Scientist: The target is the HTH-type transcriptional regulator CmtR: MLTIAPEIEVLARFGRALADPIRCRILLALREAPAHPADLAELLGISRTRLSNHLACLRDCGLVVAVPVGRRTRYELADPRLGHALDDLRTAVVAVAADSTCPDAADKNCC

The starting nanobody, numbered sequentially along its chain, is: QVQLVESGGRLVQTGGSLRLSCAASGDTFSIFVTGWFRQAPGKEREFVAAIWRRDGSTYYADSVAGRFTISRDNAKNTVALQMNSLKPEDTAIYYCAAYAKSSDGISKSYWGQGTQVTVSS

A model of the two together, with the target as the first chain:
């Protein structure tokens, strides 16, 4: 439903970005320090092509920025406040998940 | 600067088990991920497993999931790789790697010299 409620769309966009474990790991790595794509791909155990697709998604969502540094590109979080938000989310969600059994995860959309 | 030293590589039989260890020294508090990689002769280095410093979460390459376990001992600044149900395809030089925030504020990787694992039939 389209309404003039930008914060609802921002939250939904952020949720969609976090729905992929690889994108979560990218964001958590960039929360620690800016990084070059080669190092991120290595760290995450994925191909450079797979990483590039995820970075494009995160960039298009406004969550990361690419900064040229000489001949190389480094990525970083678009805003350091995103790192704080990720910390808060992890703290709240991990406490709940520690003793919960989310139902069958094979094809569930709610978790 | 971070220095890494692997140990524990040796010859083992198919189906056997082996535990590798990686000792870190230097600026170890700057490390946010430690992992294991391997390189078989004539092949590119491939990711095996990693562990996050902040919460201890782990992730594995599909080829080793369920057989290998990465763990860490913060008191000793070591990370271990327990390898069970070894196959000839696991034969490789195993490298420890650490990803850390450098003095420039950007992440850098640091690598050990490697330890040879050979799995015979």
């Amino acid at each position: 439903m389209l309404t003039i409620a930008p914060e609802i769309e921002v939250l939904a966009r952020f949720g969609r970005a976090l729905a992929d474990p690889i994108r979560c790991r990218i964001l958590l790595a960039l929360r620690e320090a800016p990084a070059h794509p080669a190092d991120l791909a290595e760290l995450l155990g994925i191909s450079r092509t797979r990483l590039s697709n995820h970075l494009a998604c995160l960039r298009d969502c406004g969550l990361v920025v690419a900064v040229p540094v000489g001949r190389r590109t480094r990525y970083e979080l678009a805003d350091p406040r995103l790192g704080h938000a990720l910390d808060d989310l992890r703290t709240a969600v991990v406490a709940v998940a520690a003793d919960s059994t989310c139902p069958d995860a094979a094809d569930k959309n709610c978790c | 600067q971070v220095q890494l030293v692997e140990s524990g590589g040796r010859l083992v039989q198919t189906g056997g088990s082996l535990r590798l260890s990686c000792a870190a020294s230097g600026d170890t508090f700057s490390i946010f991920v430690t992992g294991w990689f391997r390189q078989a002769p004539g092949k590119e280095r491939e990711f095996v497993a990693a562990i996050w410093r902040r919460d201890g979460s782990t992730y594995y390459a599909d080829s080793v999931a369920g057989r290998f376990t990465i763990s860490r001992d913060n008191a000793k600044n070591t990370v271990a790789l327990q390898m069970n149900s070894l196959k000839p395809e696991d034969t490789a030089i195993y490298y420890c790697a650490a990803y850390a925030k450098s003095s420039d504020g950007i992440s850098k990787s640091y690598w050990g010299q490697g330890t040879q694992v050979t799995v015979s039939s």

Colleague: Every structure here is computed, and every verdict on binding comes from a predicted score for the interface, not a measurement.

Scientist: The first trial changes the binder's Val33 to Ala in CDR1 and Tyr99 to Phe in CDR3. Both touch target Leu43, and Tyr99 hydrogen-bonds to target Glu42. What happens?

Colleague: Predicted affinity increases, so this becomes the parent sequence. Phe99 keeps the packing without the hydrogen bond, Ala33 only grazes Leu43, and binder Trp52 and Ser109 pick up Leu43 and Glu42, respectively. Those neighbours may compensate.

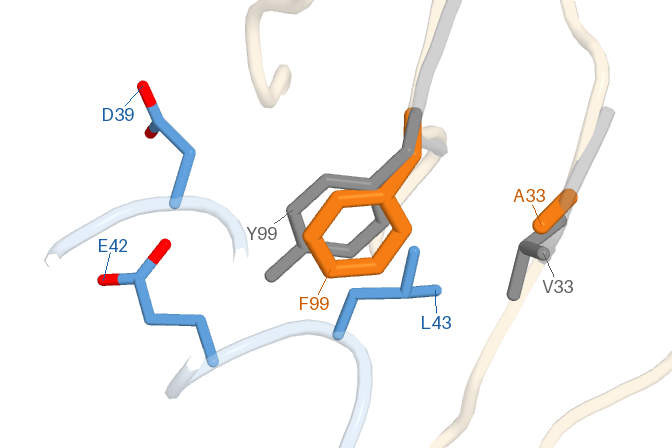
Val33 to Ala and Tyr99 to Phe, with old side chains gray, new ones orange, and target Asp39, Glu42 and Leu43 blue. Dashes in these pictures mark polar contacts in a single prediction; a bond that most other predictions lack is treated as absent in the text.

Scientist: What about Tyr59 to Leu with Phe99 to Ile? Tyr59, in CDR2, rests against target Arg25 and Leu44 and hydrogen-bonds to Leu43's backbone, while Phe99 contacts Glu42 and Leu43.

Colleague: Predicted affinity is far lower. No reliable binding pose emerges, so blaming the lost aromatic rings is only a guess.

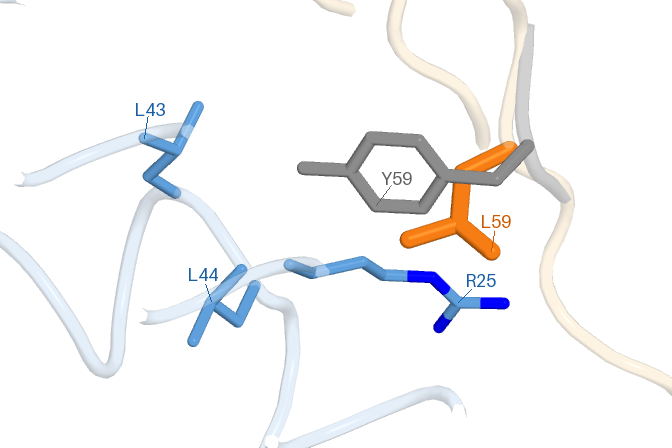
Tyr59 to Leu, overlaid on the parent's pose, near target Arg25, Leu43 and Leu44.

Scientist: And Trp52 to Tyr with Gly105 to Phe? Trp52, in CDR2, lies against target Ala29 and Leu43, and Gly105, in CDR3, skims target Ala33 and Pro34.

Colleague: That variant is far inferior by the score. Tyr52 meets target Glu32 instead, Phe105 adds little contact, and binder Lys101 leaves target Ala33. The smaller ring at 52 may cover the nonpolar patch poorly.

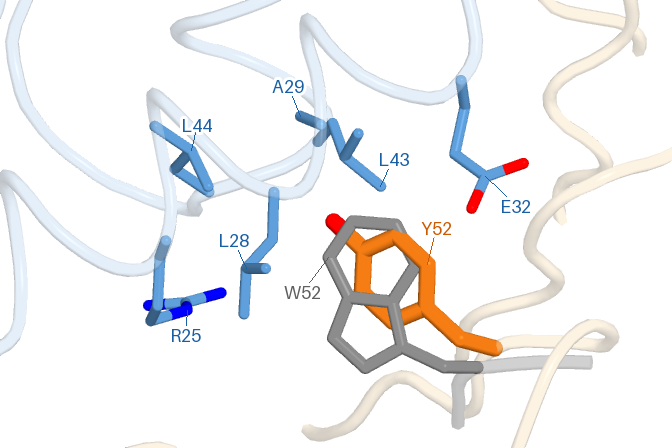
Trp52 to Tyr beside target Ala29, Glu32 and Leu43.

Scientist: Next comes Arg54 to Ile, with Gly105 to Tyr at that same lightly touching position. Arg54, in CDR2, forms salt bridges with target Glu32 and Asp87 but sits against the target's positive Arg31.

Colleague: Predicted affinity decreases sharply. Both new residues hardly reach the target. Binder Lys101 now pairs with Glu32, but that probably cannot replace the arginine's bridges.

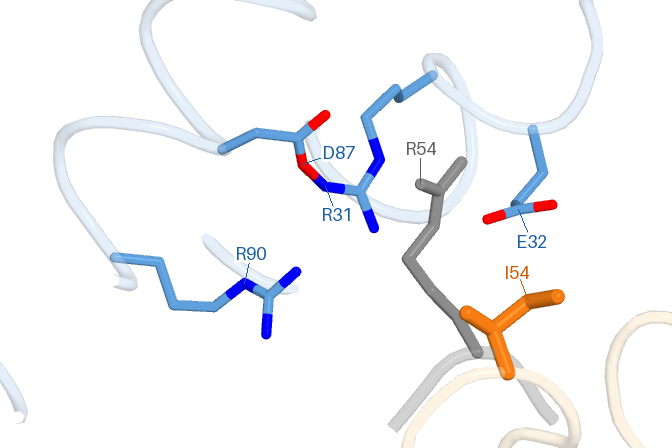
Arg54 to Ile among target Arg31, Glu32, Asp87 and Arg90.

Scientist: How about Phe99 to Tyr with Ser107 to Trp, both in CDR3? Phe99 touches target Glu42 and Leu43, and Ser107 shares a backbone hydrogen bond with target Pro34.

Colleague: Predicted affinity is higher, and both mutations enter the parent sequence. Trp107 keeps that bond, adds one to target Ala33's backbone, and spreads over a largely nonpolar surface including Ala29, Ala35, Leu40 and Leu43. Tyr99 bonds to Glu42 again, and binder Arg45 forms a salt bridge there. Burying the large ring plausibly helps, though the mutations are not separated.

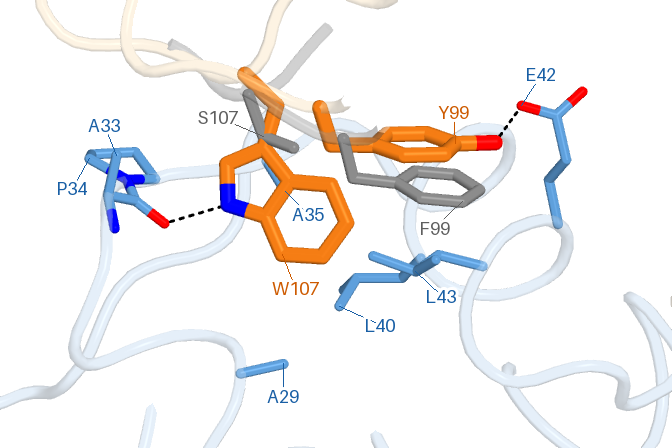
Ser107 to Trp and Phe99 to Tyr against target Ala29, Pro34, Leu40, Glu42 and Leu43.

Scientist: Then the binder's Ala33 to Thr and Trp107 to Tyr? This alanine now touches target Leu43, which is also part of the tryptophan's patch.

Colleague: Predicted affinity decreases greatly, with no dependable pose to explain it. Tyrosine may be too small for the patch, or threonine too polar beside Leu43.

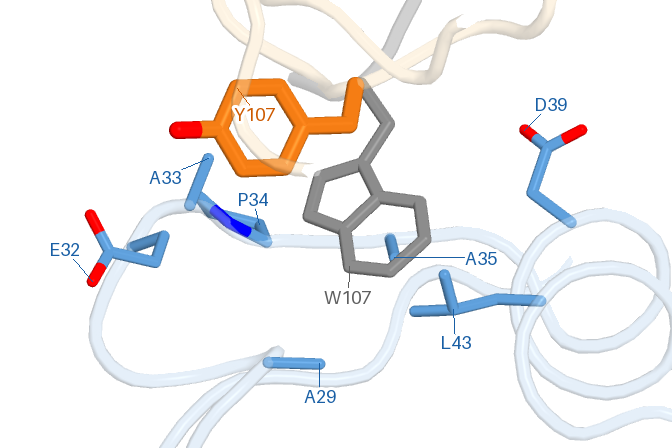
Trp107 to Tyr near target Ala29, Ala33, Pro34 and Leu43.

Scientist: In CDR2, Asp55 forms a salt bridge with target Arg90, which Ser57 just brushes. What do Asp55 to Glu and Ser57 to Asn do?

Colleague: The pair is much inferior by the score. The binder's placement is uncertain, so contacts cannot explain why such conservative mutations cost so much.

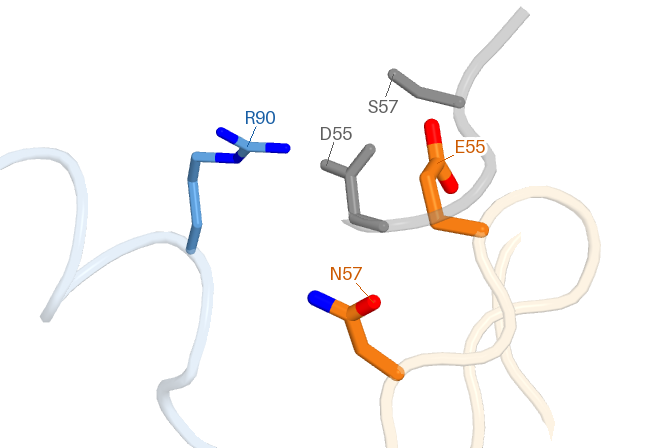
Asp55 to Glu and Ser57 to Asn beside target Arg90.

Scientist: What of Lys101 to Thr and Ile106 to Leu in CDR3? Lys101 leans on target Ala33, and Ile106 on target Pro34, Ala35, His36 and Arg74.

Colleague: Predicted affinity is about unchanged, and the parent sequence stays. Thr101 makes only glancing contact, while Leu106 retains Pro34 and Arg74. The lost packing seems dispensable.

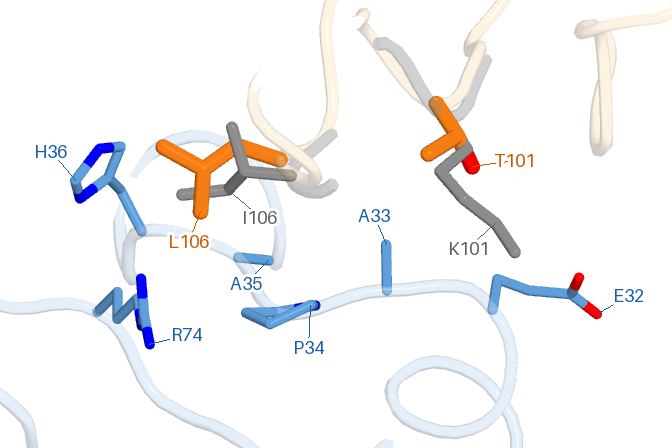
Lys101 to Thr and Ile106 to Leu near target Ala33, Pro34, His36 and Arg74.

Scientist: Suppose that isoleucine changes differently, Ile106 to Asn, alongside Ala50 to Val in CDR2, where the alanine scarcely reaches target Leu43?

Colleague: Predicted affinity is much lower. Val50 now presses on Leu43, but Asn106 only skims target Ala33, Pro34 and Arg74. A small polar group may suit that surface poorly, or valine may crowd the interface.

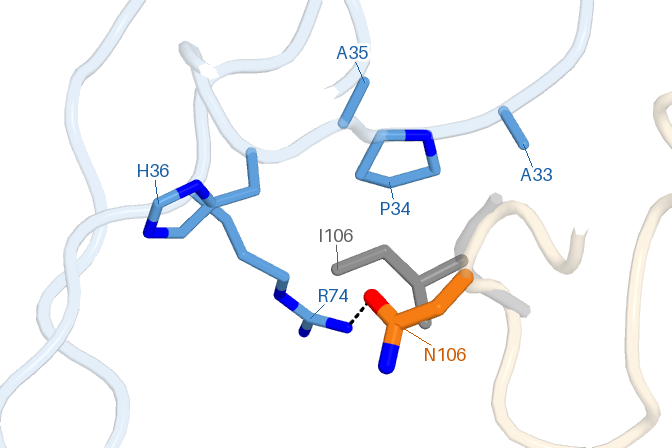
Ile106 to Asn beside target Pro34, His36 and Arg74.

Scientist: And Phe32 to Tyr in CDR1, with Lys101 to Leu? They contact target Glu32 and Ala33, respectively.

Colleague: There is a large decrease in predicted affinity. Without a trustworthy pose, the cause stays open.

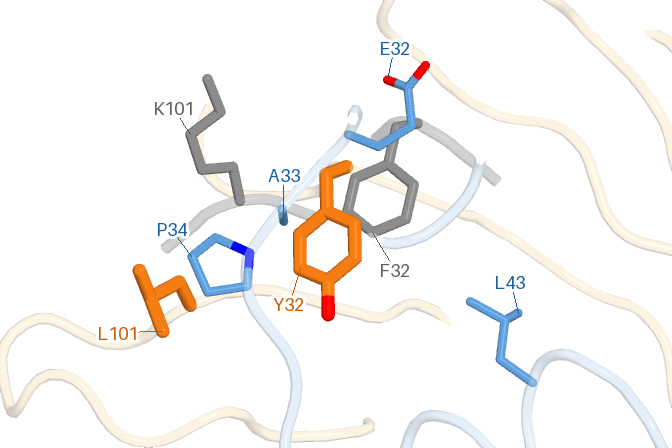
Phe32 to Tyr and Lys101 to Leu near target Glu32, Ala33, Pro34 and Leu43.

Scientist: Now Thr34 to Val in CDR1 and Ser109 to Pro in CDR3. Neither residue consistently touches the target in the parent sequence.

Colleague: This design is superior by the score and becomes the parent sequence. Pro109 meets target Asp39, while Val34 still has no stable contact. Binder Phe32 gains target Leu43, Trp52 gains Leu28, and Trp107 bonds to Ala29's backbone, though some other packing is lost. Proline may stiffen the loop, and valine may improve internal packing.

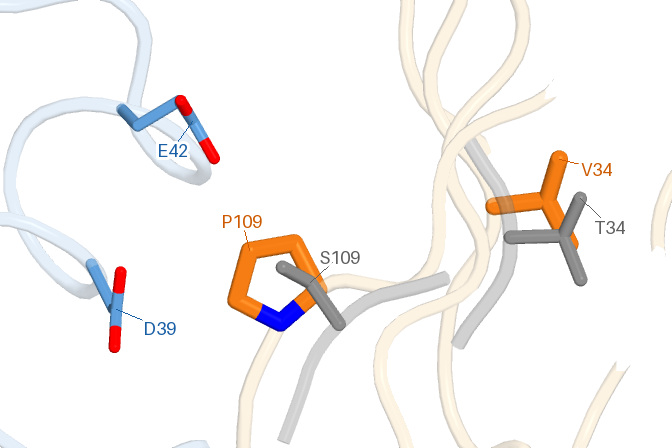
Ser109 to Pro and Thr34 to Val, with target Asp39 and Glu42.

Scientist: What about Arg54 to Tyr and Thr58 to Arg in CDR2? Arg54 still bridges target Glu32 and Asp87, and Thr58 grazes target Arg25.

Colleague: Predicted affinity decreases. Tyr54 lies against target Arg90 and Arg58 finds no lasting partner, so the relocated charge apparently cannot replace the lost bridges.

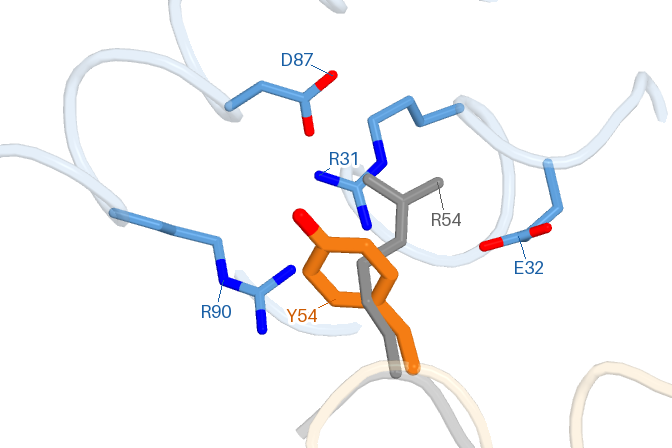
Arg54 to Tyr among target Arg31, Glu32, Asp87 and Arg90.

Scientist: And Ala50 to His with Tyr59 to Leu? Ala50 just reaches target Leu43, while Tyr59 bonds to its backbone and touches target Arg25 and Leu44.

Colleague: By the score, it is inferior. His50 takes over the backbone bond, and Leu59 keeps only Leu44. Histidine may partly make up for the missing tyrosine.

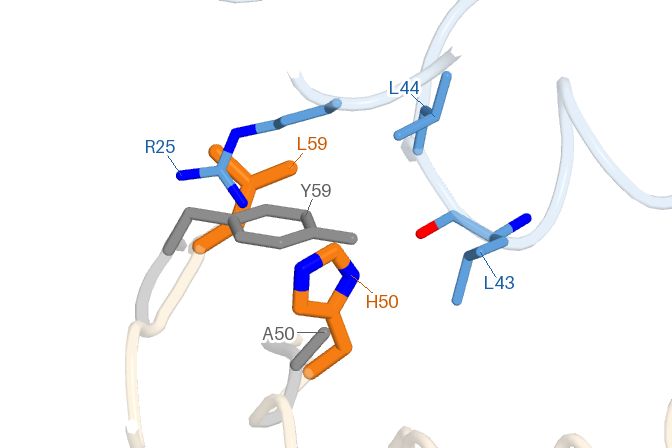
Tyr59 to Leu and Ala50 to His near target Arg25, Leu43 and Leu44.

Scientist: With that tyrosine beside target Arg25, how does Tyr59 to Glu fare, paired with Lys108 to Tyr? Lys108, in CDR3, brushes target Asp39.

Colleague: Predicted affinity is far lower. Glu59 forms a salt bridge with Arg25 and Tyr108 meets target His36, but position 59 loses Leu44 and the backbone bond. Charge pairing seems a poor substitute.

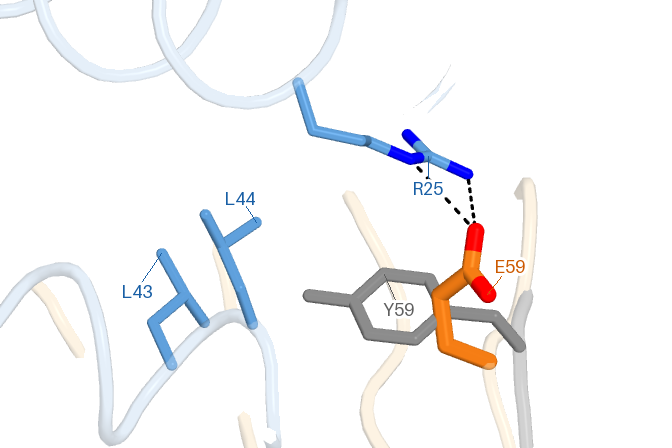
Tyr59 to Glu beside target Arg25, Leu43 and Leu44.

Scientist: What about Asp55 to Glu with Ile106 to Arg? Asp55 pairs with target Arg90, and Ile106 now rests on target Pro34.

Colleague: Predicted affinity is lower. Glu55 keeps the salt bridge, and Arg106 retains Pro34 and hydrogen-bonds to target His36, so the contacts leave this unexplained.

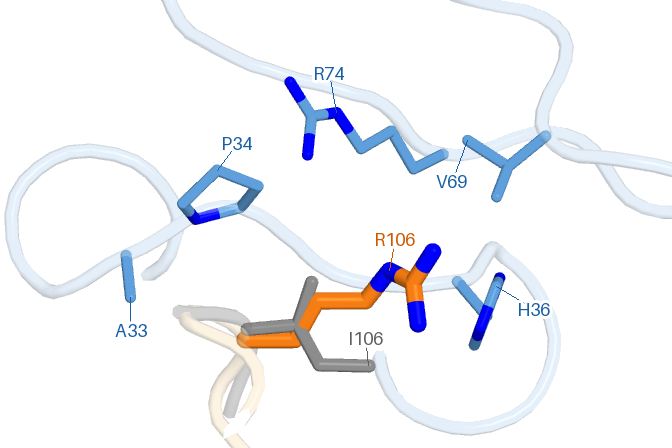
Ile106 to Arg near target Pro34, His36 and Arg74.

Scientist: And Tyr99 to Leu with Trp107 to Leu? Tyr99 bonds to target Glu42 and touches Leu43, while Trp107 covers its broad patch and bonds to the target's backbone.

Colleague: Predicted affinity decreases steeply. The pose shifts, and although both leucines find nonpolar contacts, the side-chain hydrogen bonds vanish. Binder Phe32, Phe37 and Phe47 also lose contacts. Hydrophobicity alone appears insufficient here.

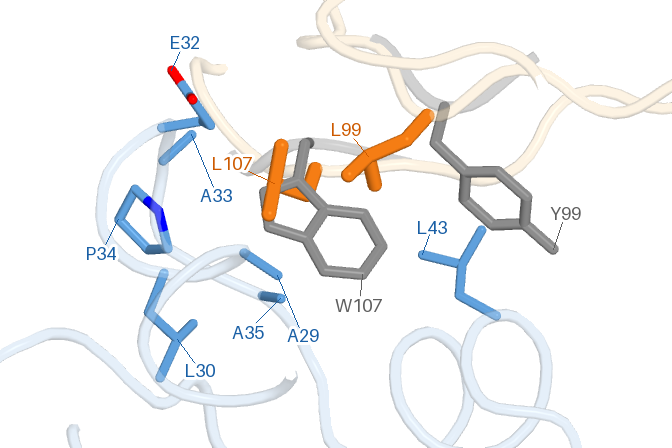
Trp107 to Leu and Tyr99 to Leu against target Ala29, Ala33, Ala35 and Leu43.

Scientist: Which design is best overall?

Colleague: The one carrying Val33 to Ala, Thr34 to Val, Ser107 to Trp and Ser109 to Pro. Its predicted affinity is far higher than the starting design's, and its interface is confidently modelled.

Its sequence is: QVQLVESGGRLVQTGGSLRLSCAASGDTFSIFAVGWFRQAPGKEREFVAAIWRRDGSTYYADSVAGRFTISRDNAKNTVALQMNSLKPEDTAIYYCAAYAKSSDGIWKPYWGQGTQVTVSS

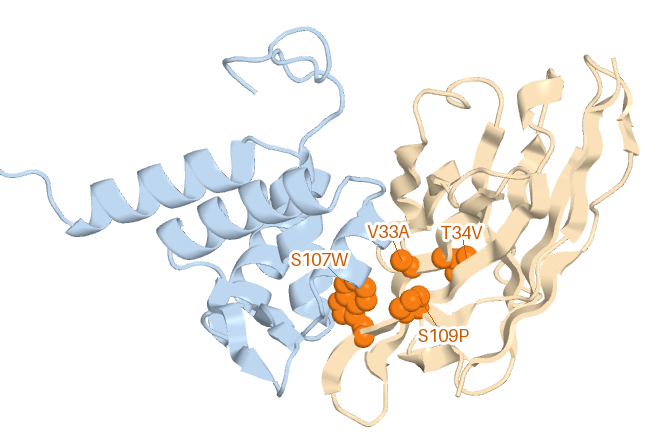
The final complex, with the target pale blue, the binder pale orange and the changed side chains as orange spheres.

Scientist: So what does this target want from a binder?

Colleague: Mutations come in pairs here, so preferences at single positions are inferences. The predictions favor tryptophan at binder position 107, covering the nonpolar surface around target Ala29 and Leu43 and bonding to nearby backbone, with binder Trp52, Phe32 and an aromatic ring at 99 alongside. They also favor binder Tyr59 bonding to Leu43's backbone, Arg54 bridging target Glu32 and Asp87, and Asp55 facing target Arg90. In support, the binder does well with Ala33, Val34, Pro109 and an aliphatic residue at 106. The changes to avoid are shrinking the key aromatics, removing the charge at 54, making 106 polar, and trading Tyr59's packing for a salt bridge.